# Editing a minibinder against a PaaI family thioesterase

The target is a PaaI family thioesterase from Gleimia hominis.

Target sequence: MDATVMGALAHKMGIELVDLSAEGGYATMPVEGNTQPIGLLHGGASAVLAEQLGSLVARANAPKGKTAVGIELNVTHHSSARSGRVHARAQTLKAGRSLVATQIQIRDDADQLCASARLTCMLIDAPKN

Starting binder, 66 residues: MELIKENKNFRVAAYPLSGGRFFVNLLIKKTEQTVVWKVKAKKGVLSKEEKEEIIKAARKYYKELQ

All structures and effects described here are a model's predictions, and none has been measured.

## The binder's fourth strand and helix

Can I order candidate 1, with E32D and E64D, without worrying about losing binding?

Result: No, binding likely drops. In the starting binder, E32 lies against the target's helical A8 and H11 and forms a salt bridge with its K12, while E64, on the binder's helix, touches the target's M1. Aspartate keeps the charge but is one carbon shorter, so reach may matter, although the candidate cannot be placed reliably enough to tell. The starting binder remains the parent sequence, the best so far and the basis for further edits.

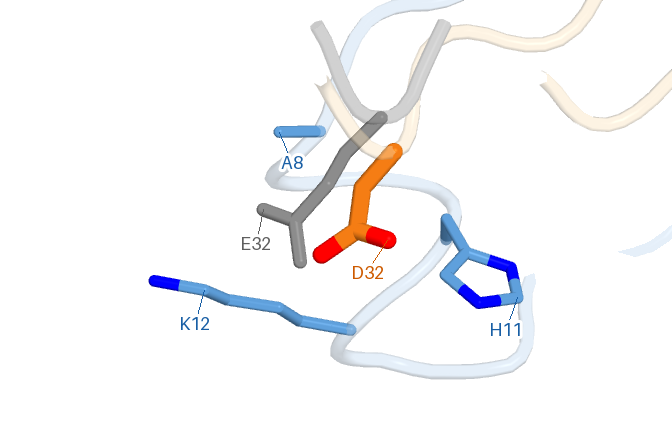
E32D near the target's A8, H11 and K12, with the old side chain gray, the new one orange and target residues blue. The close-ups each come from a single predicted structure, whose polar contacts are dashed; the text counts only contacts that most of the models share.

## Facing the target's strand from E16 to D19

Is candidate 2, with F23L and K38I, something I'd regret ordering, binding-wise?

Result: Probably; predicted binding gets much worse. F23, on the binder's third strand, rests on the target's L17 and V18, and K38, on the fourth, pairs with the target's D19. Leucine offers less surface than the ring, and isoleucine cannot form a salt bridge. Either could contribute, but no dependable pose emerges.

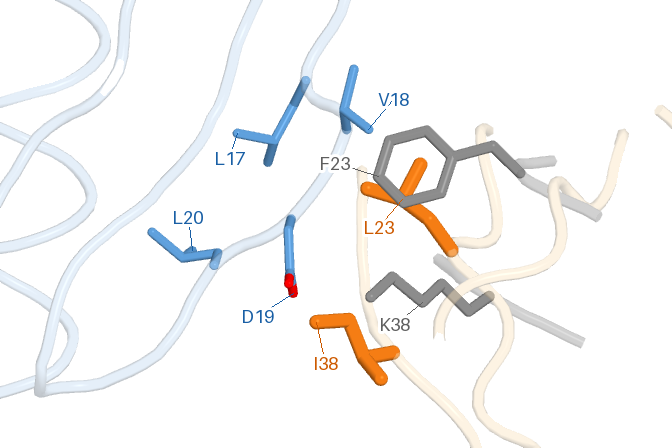
F23L and K38I beside the target's L17, V18, D19 and L20.

Is candidate 3, with F23H and V36D, expected to be affinity-enhancing or affinity-reducing?

Result: Expected to be reducing, with an uncertain pose. The binder's V36 makes a backbone hydrogen bond with the target's T4, as paired strands do. Aspartate favors strands far less than valine and may unsettle that pairing. Histidine also puts a more polar ring beside the target's L17 and V18.

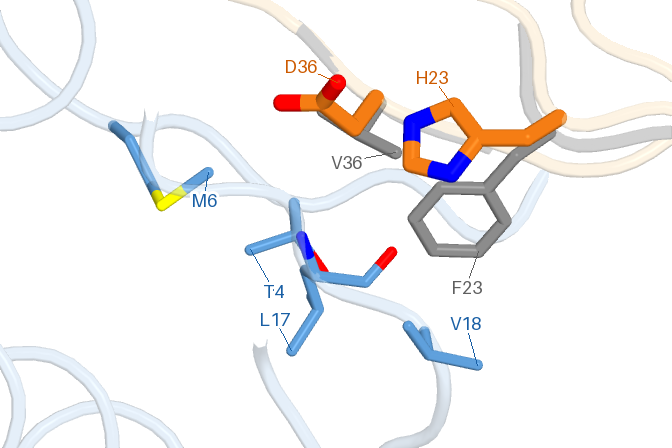
F23H and V36D with the target's T4, M6, L17 and V18.

Weaker or stronger: candidate 4, with F23R and Y61F?

Result: Much stronger, the model predicts. R23 retains contact with the target's V18, forms a salt bridge with its E16 and donates a hydrogen bond to its L17 backbone. Arginine's long stem and charged tip suit this mix of oily and acidic neighbors. On the binder's helix, F61 covers the target's M1 and A3 as tyrosine did, minus the hydroxyl. The new contacts point to R23, though neither edit is tested alone. Both enter the parent sequence.

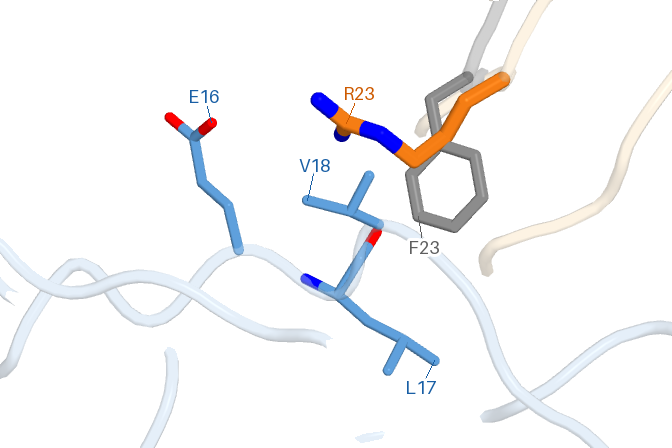
F23R beside the target's E16, L17 and V18.

Does candidate 5, with R23P and L65S, hold on to the target more tightly?

Result: Seemingly not; its modelled grip loosens greatly and its placement is unreliable. Proline cannot reproduce R23's bonds to the target's E16 and L17, and it tends to disrupt strands. Small, polar serine is also a poor substitute for L65, which leans from the binder's helix onto the target's V5.

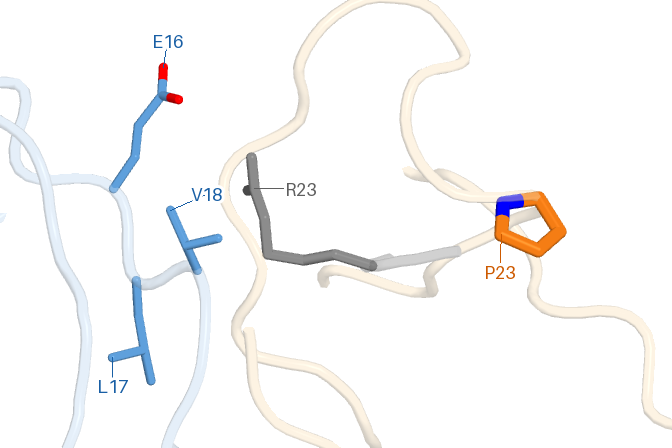
R23P, laid onto the parent sequence's pose, near the target's E16, L17 and V18.

## The binder's sheet and N-terminus

How's binding affected by L27V and V35E in candidate 6?

Result: Very negatively, by prediction, with no trustworthy pose. The binder's L27, on the third strand, meets the target's H11, and its V35, on the fourth, meets the target's V5. Valine may fall short of the histidine, while glutamate brings a charge to a nonpolar contact.

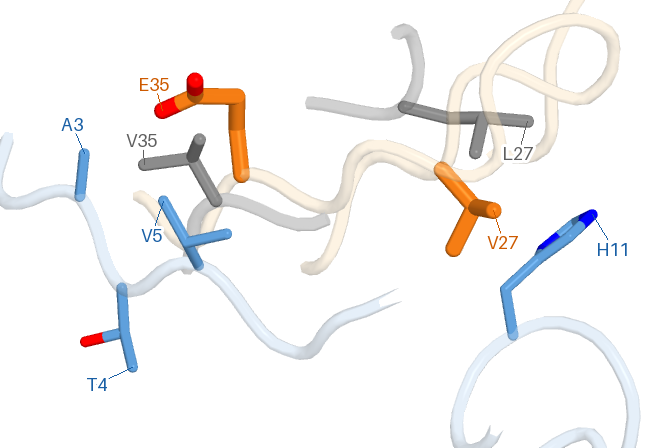
V35E and L27V with the target's A3, T4, V5 and H11.

Can I order candidate 7, with M1R and S18R, without worrying about losing binding?

Result: Yes, binding should improve in the model. Binder positions 1, in a loop, and 18, on the second strand, have no consistent contact with the target before or after, so contacts do not explain the gain. Both arginines join the parent sequence.

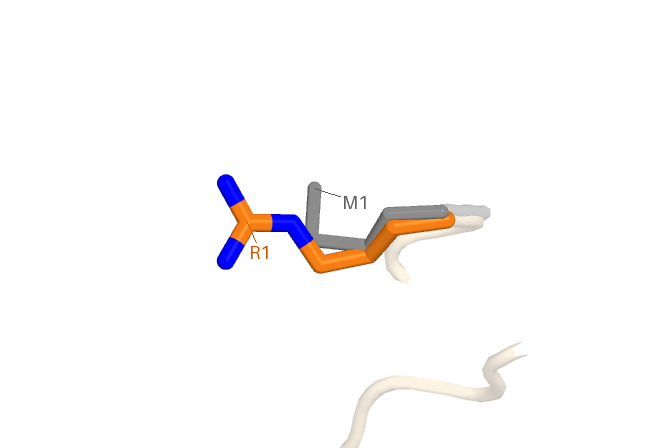
M1R on the binder, with no target residue close enough to be drawn.

Is candidate 8, with L27I and V35F, something I'd regret ordering, binding-wise?

Result: Probably; computed binding gets far worse. I27 still meets the target's H11 and F35 its V5, but the binder shifts. R23 loses its bonds to the target's E16 and L17, and E32 its bridge to the target's K12. The binder's R1 and R11 pair with E16 instead, with R1 also close to the target's like-charged R85. The bulky ring may force this rearrangement, though isoleucine could share the blame.

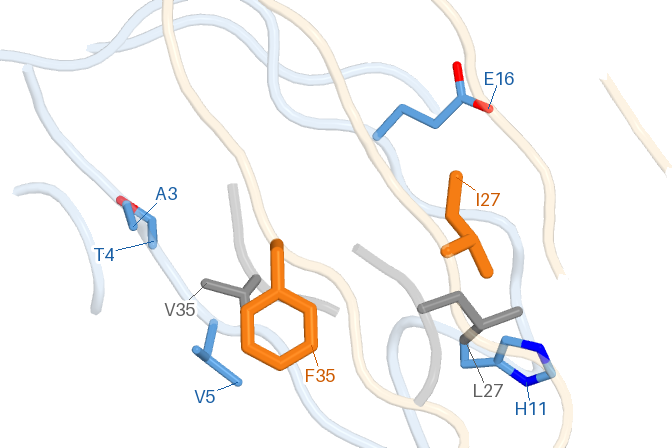
V35F and L27I with the target's A3, T4, V5, H11 and E16.

Is candidate 9, with T34I and V35Y, expected to be affinity-enhancing or affinity-reducing?

Result: Expected to be strongly reducing. I34 keeps threonine's backbone hydrogen bond with the target's M6 and adds contact with its H11, and the binder's R1 pairs with the target's E16. Y35 spreads from the target's V5 onto A3, while the binder's W37 loses its hold on A3. A ring at 35 may crowd its neighbors, so added contacts need not mean a better fit.

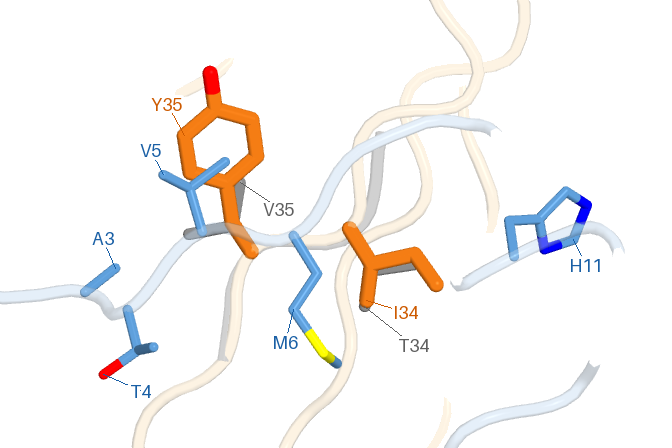
T34I and V35Y with the target's A3, T4, V5, M6 and H11.

## Around the target's M1 and A3

Weaker or stronger: candidate 10, with Y15A and W37F?

Result: Stronger, as modelled. F37, on the fourth strand, covers the target's M1 and A3 as tryptophan did, and A57 of the binder's helix now reaches that methionine too. The smaller ring may let it settle closer. On the second strand, alanine removes Y15's glancing contact with the target's E16, possibly freeing that acid for other partners. The contributions cannot be separated, and both edits pass into the parent sequence.

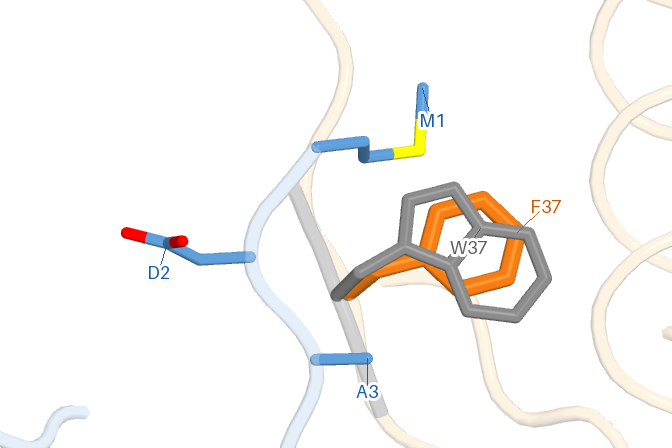
W37F beside the target's M1, D2 and A3.

Does candidate 11, with L27I and F37Y, hold on to the target more tightly?

Result: Seemingly not; its predicted grip loosens. I27 maintains contact with the target's H11, and Y37 with its M1 and A3, but the binder's A57 loses the methionine. That contact is also absent with tryptophan, suggesting that this spot suits a compact ring without polar atoms. L27I may contribute too.

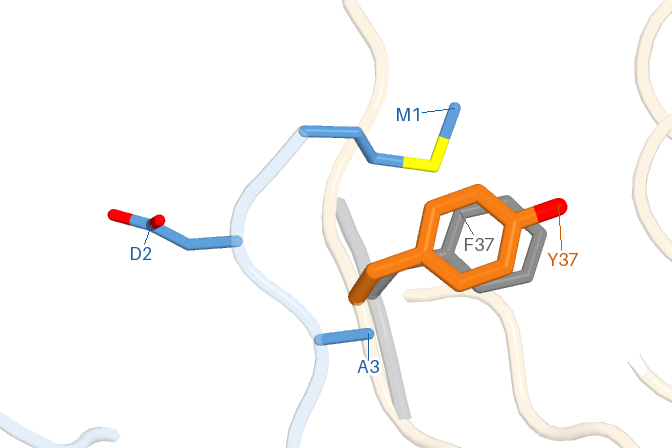
F37Y beside the target's M1, D2 and A3.

## Along the target's V5, M6 and G7

How's binding affected by L27E and Q33M in candidate 12?

Result: Negatively, the model suggests. E27 only grazes the target's H11, where leucine sat firmly. Q33, on the binder's fourth strand, brushes the target's V5, M6 and G7, and methionine brushes just V5 and M6. Nothing evident makes up for the lighter contact with the histidine.

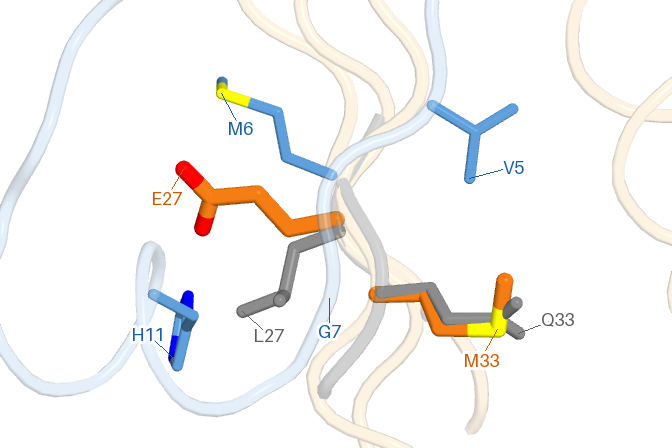
Q33M and L27E with the target's V5, M6, G7 and H11.

Can I order candidate 13, with Q33F and F61Q, without worrying about losing binding?

Result: No, binding likely drops. F33 settles against the target's V5 and G7 more fully than glutamine does. Q61, however, gives up the target's M1 and only skims A3. Losing the nonpolar cover there plausibly outweighs any benefit at 33.

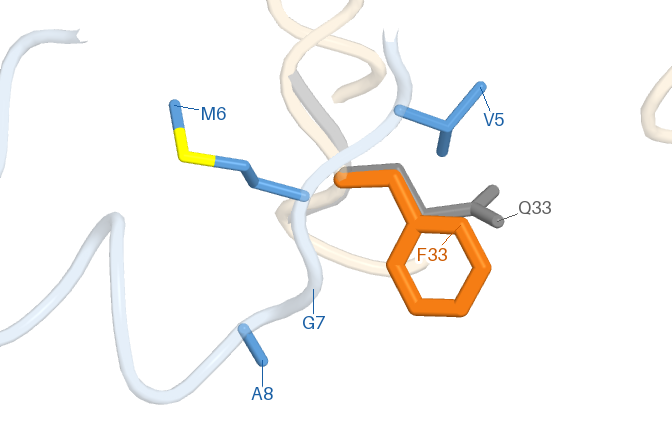
Q33F near the target's V5, M6, G7 and A8.

Is candidate 14, with R1E and Q33V, something I'd regret ordering, binding-wise?

Result: Probably; modelled binding gets worse. In the current parent sequence, the binder's R1 forms a salt bridge with the target's E16. Glutamate loses that bridge and carries the wrong charge to approach an acid. V33 makes only faint contact with the target's V5 and M6, apparently offering little in return.

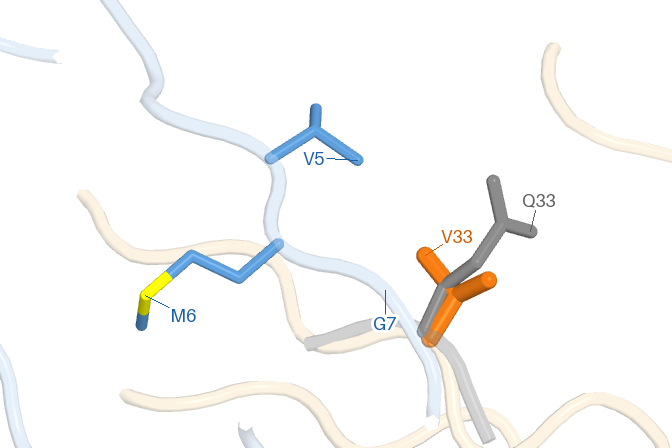
Q33V beside the target's V5, M6 and G7.

Is candidate 15, with T34Y and F61M, expected to be affinity-enhancing or affinity-reducing?

Result: Expected to be sharply reducing, and the pose is in doubt. Tyrosine adds considerable bulk where the binder's backbone pairs with the target's M6. Methionine swaps the flat ring over the target's M1 and A3 for a flexible chain. Either might weaken the fit.

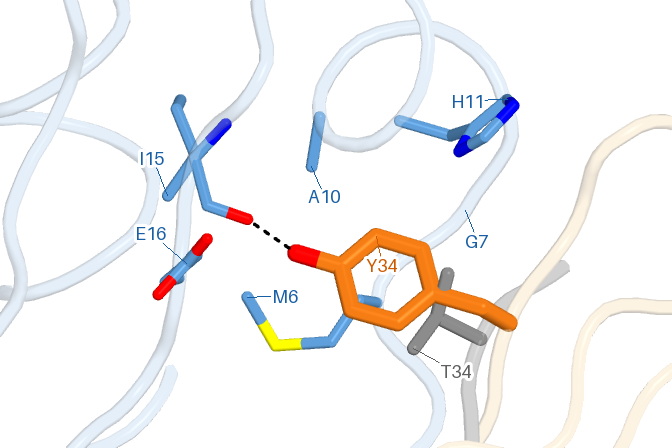
T34Y near the target's M6, G7, A10, H11, I15 and E16.

Weaker or stronger: candidate 16, with R23W and Q33W?

Result: Much weaker, by prediction. W23 stretches along the target's L17, V18, D19 and L20 and hydrogen-bonds to the V18 backbone, while W33 lies against the target's V5 and G7. Yet R23's salt bridge with the target's E16 is gone, suggesting that the charge pair is worth more than broad aromatic contact.

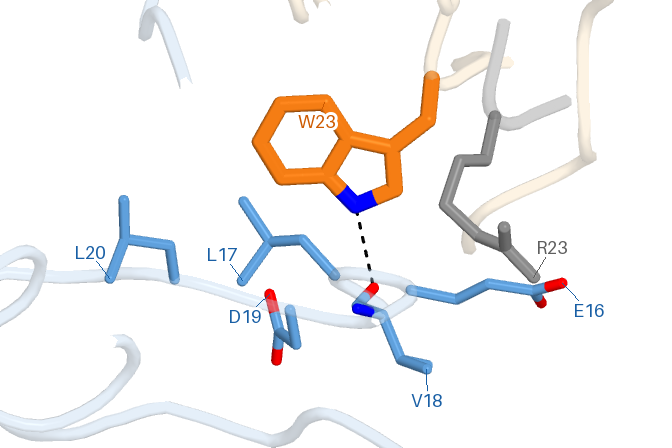
R23W along the target's E16, L17, V18, D19 and L20.

Does candidate 17, with L27I and Q33M, hold on to the target more tightly?

Result: Seemingly not; its computed grip loosens greatly. I27 stays against the target's H11 and M33 now presses on its V5, but the binder's R23 loses the bridge to the target's E16. Candidate 12 differs only in having glutamate at 27 and suffers less, so nonpolar character alone is not enough there. Isoleucine's branch next to the backbone may subtly alter how the binder sits.

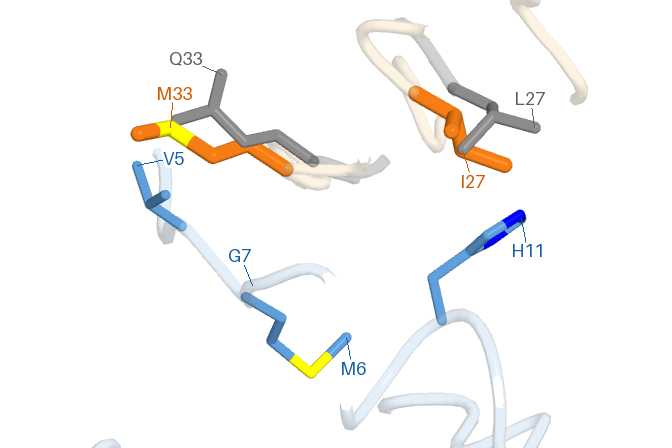
Q33M and L27I with the target's V5, M6, G7 and H11.

## What this target wants from a binder

The best design is candidate 10, predicted to bind far better than the starting binder through a confidently modelled interface. It carries M1R, Y15A, S18R, F23R, W37F and Y61F.

Final sequence: RELIKENKNFRVAAAPLRGGRFRVNLLIKKTEQTVVFKVKAKKGVLSKEEKEEIIKAARKFYKELQ

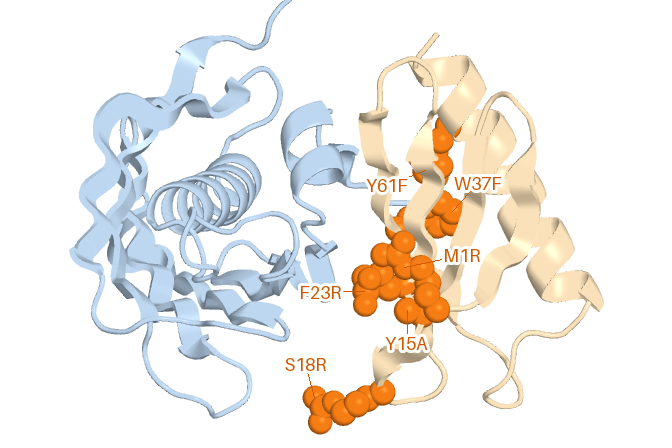
The final complex, with the target pale blue, the binder pale orange and the side chains that differ from the start as orange spheres.

The predictions favor a binder strand whose backbone pairs with the target's M6 and T4 through T34 and V36, with a small nonpolar V35 between them against the target's V5. They favor phenylalanines at binder positions 37 and 61 over the target's M1 and A3, supported by A57 at that methionine, along with leucines at 65 and 27 against the target's V5 and H11, respectively.

Around this core, they favor long, complementary charged side chains: binder R23 and R1 for the target's E16, K38 for its D19, and E32 for its K12.

Because the edits come in pairs, the cautions are inferences. The predictions argue against rings or an acid at binder position 35, replacing L27 even with isoleucine, losing the ring at 61, and giving up the positive charge at 1 or 23. No candidate that replaces Q33 comes out ahead, and extra contact surface is a poor trade when it costs an existing salt bridge.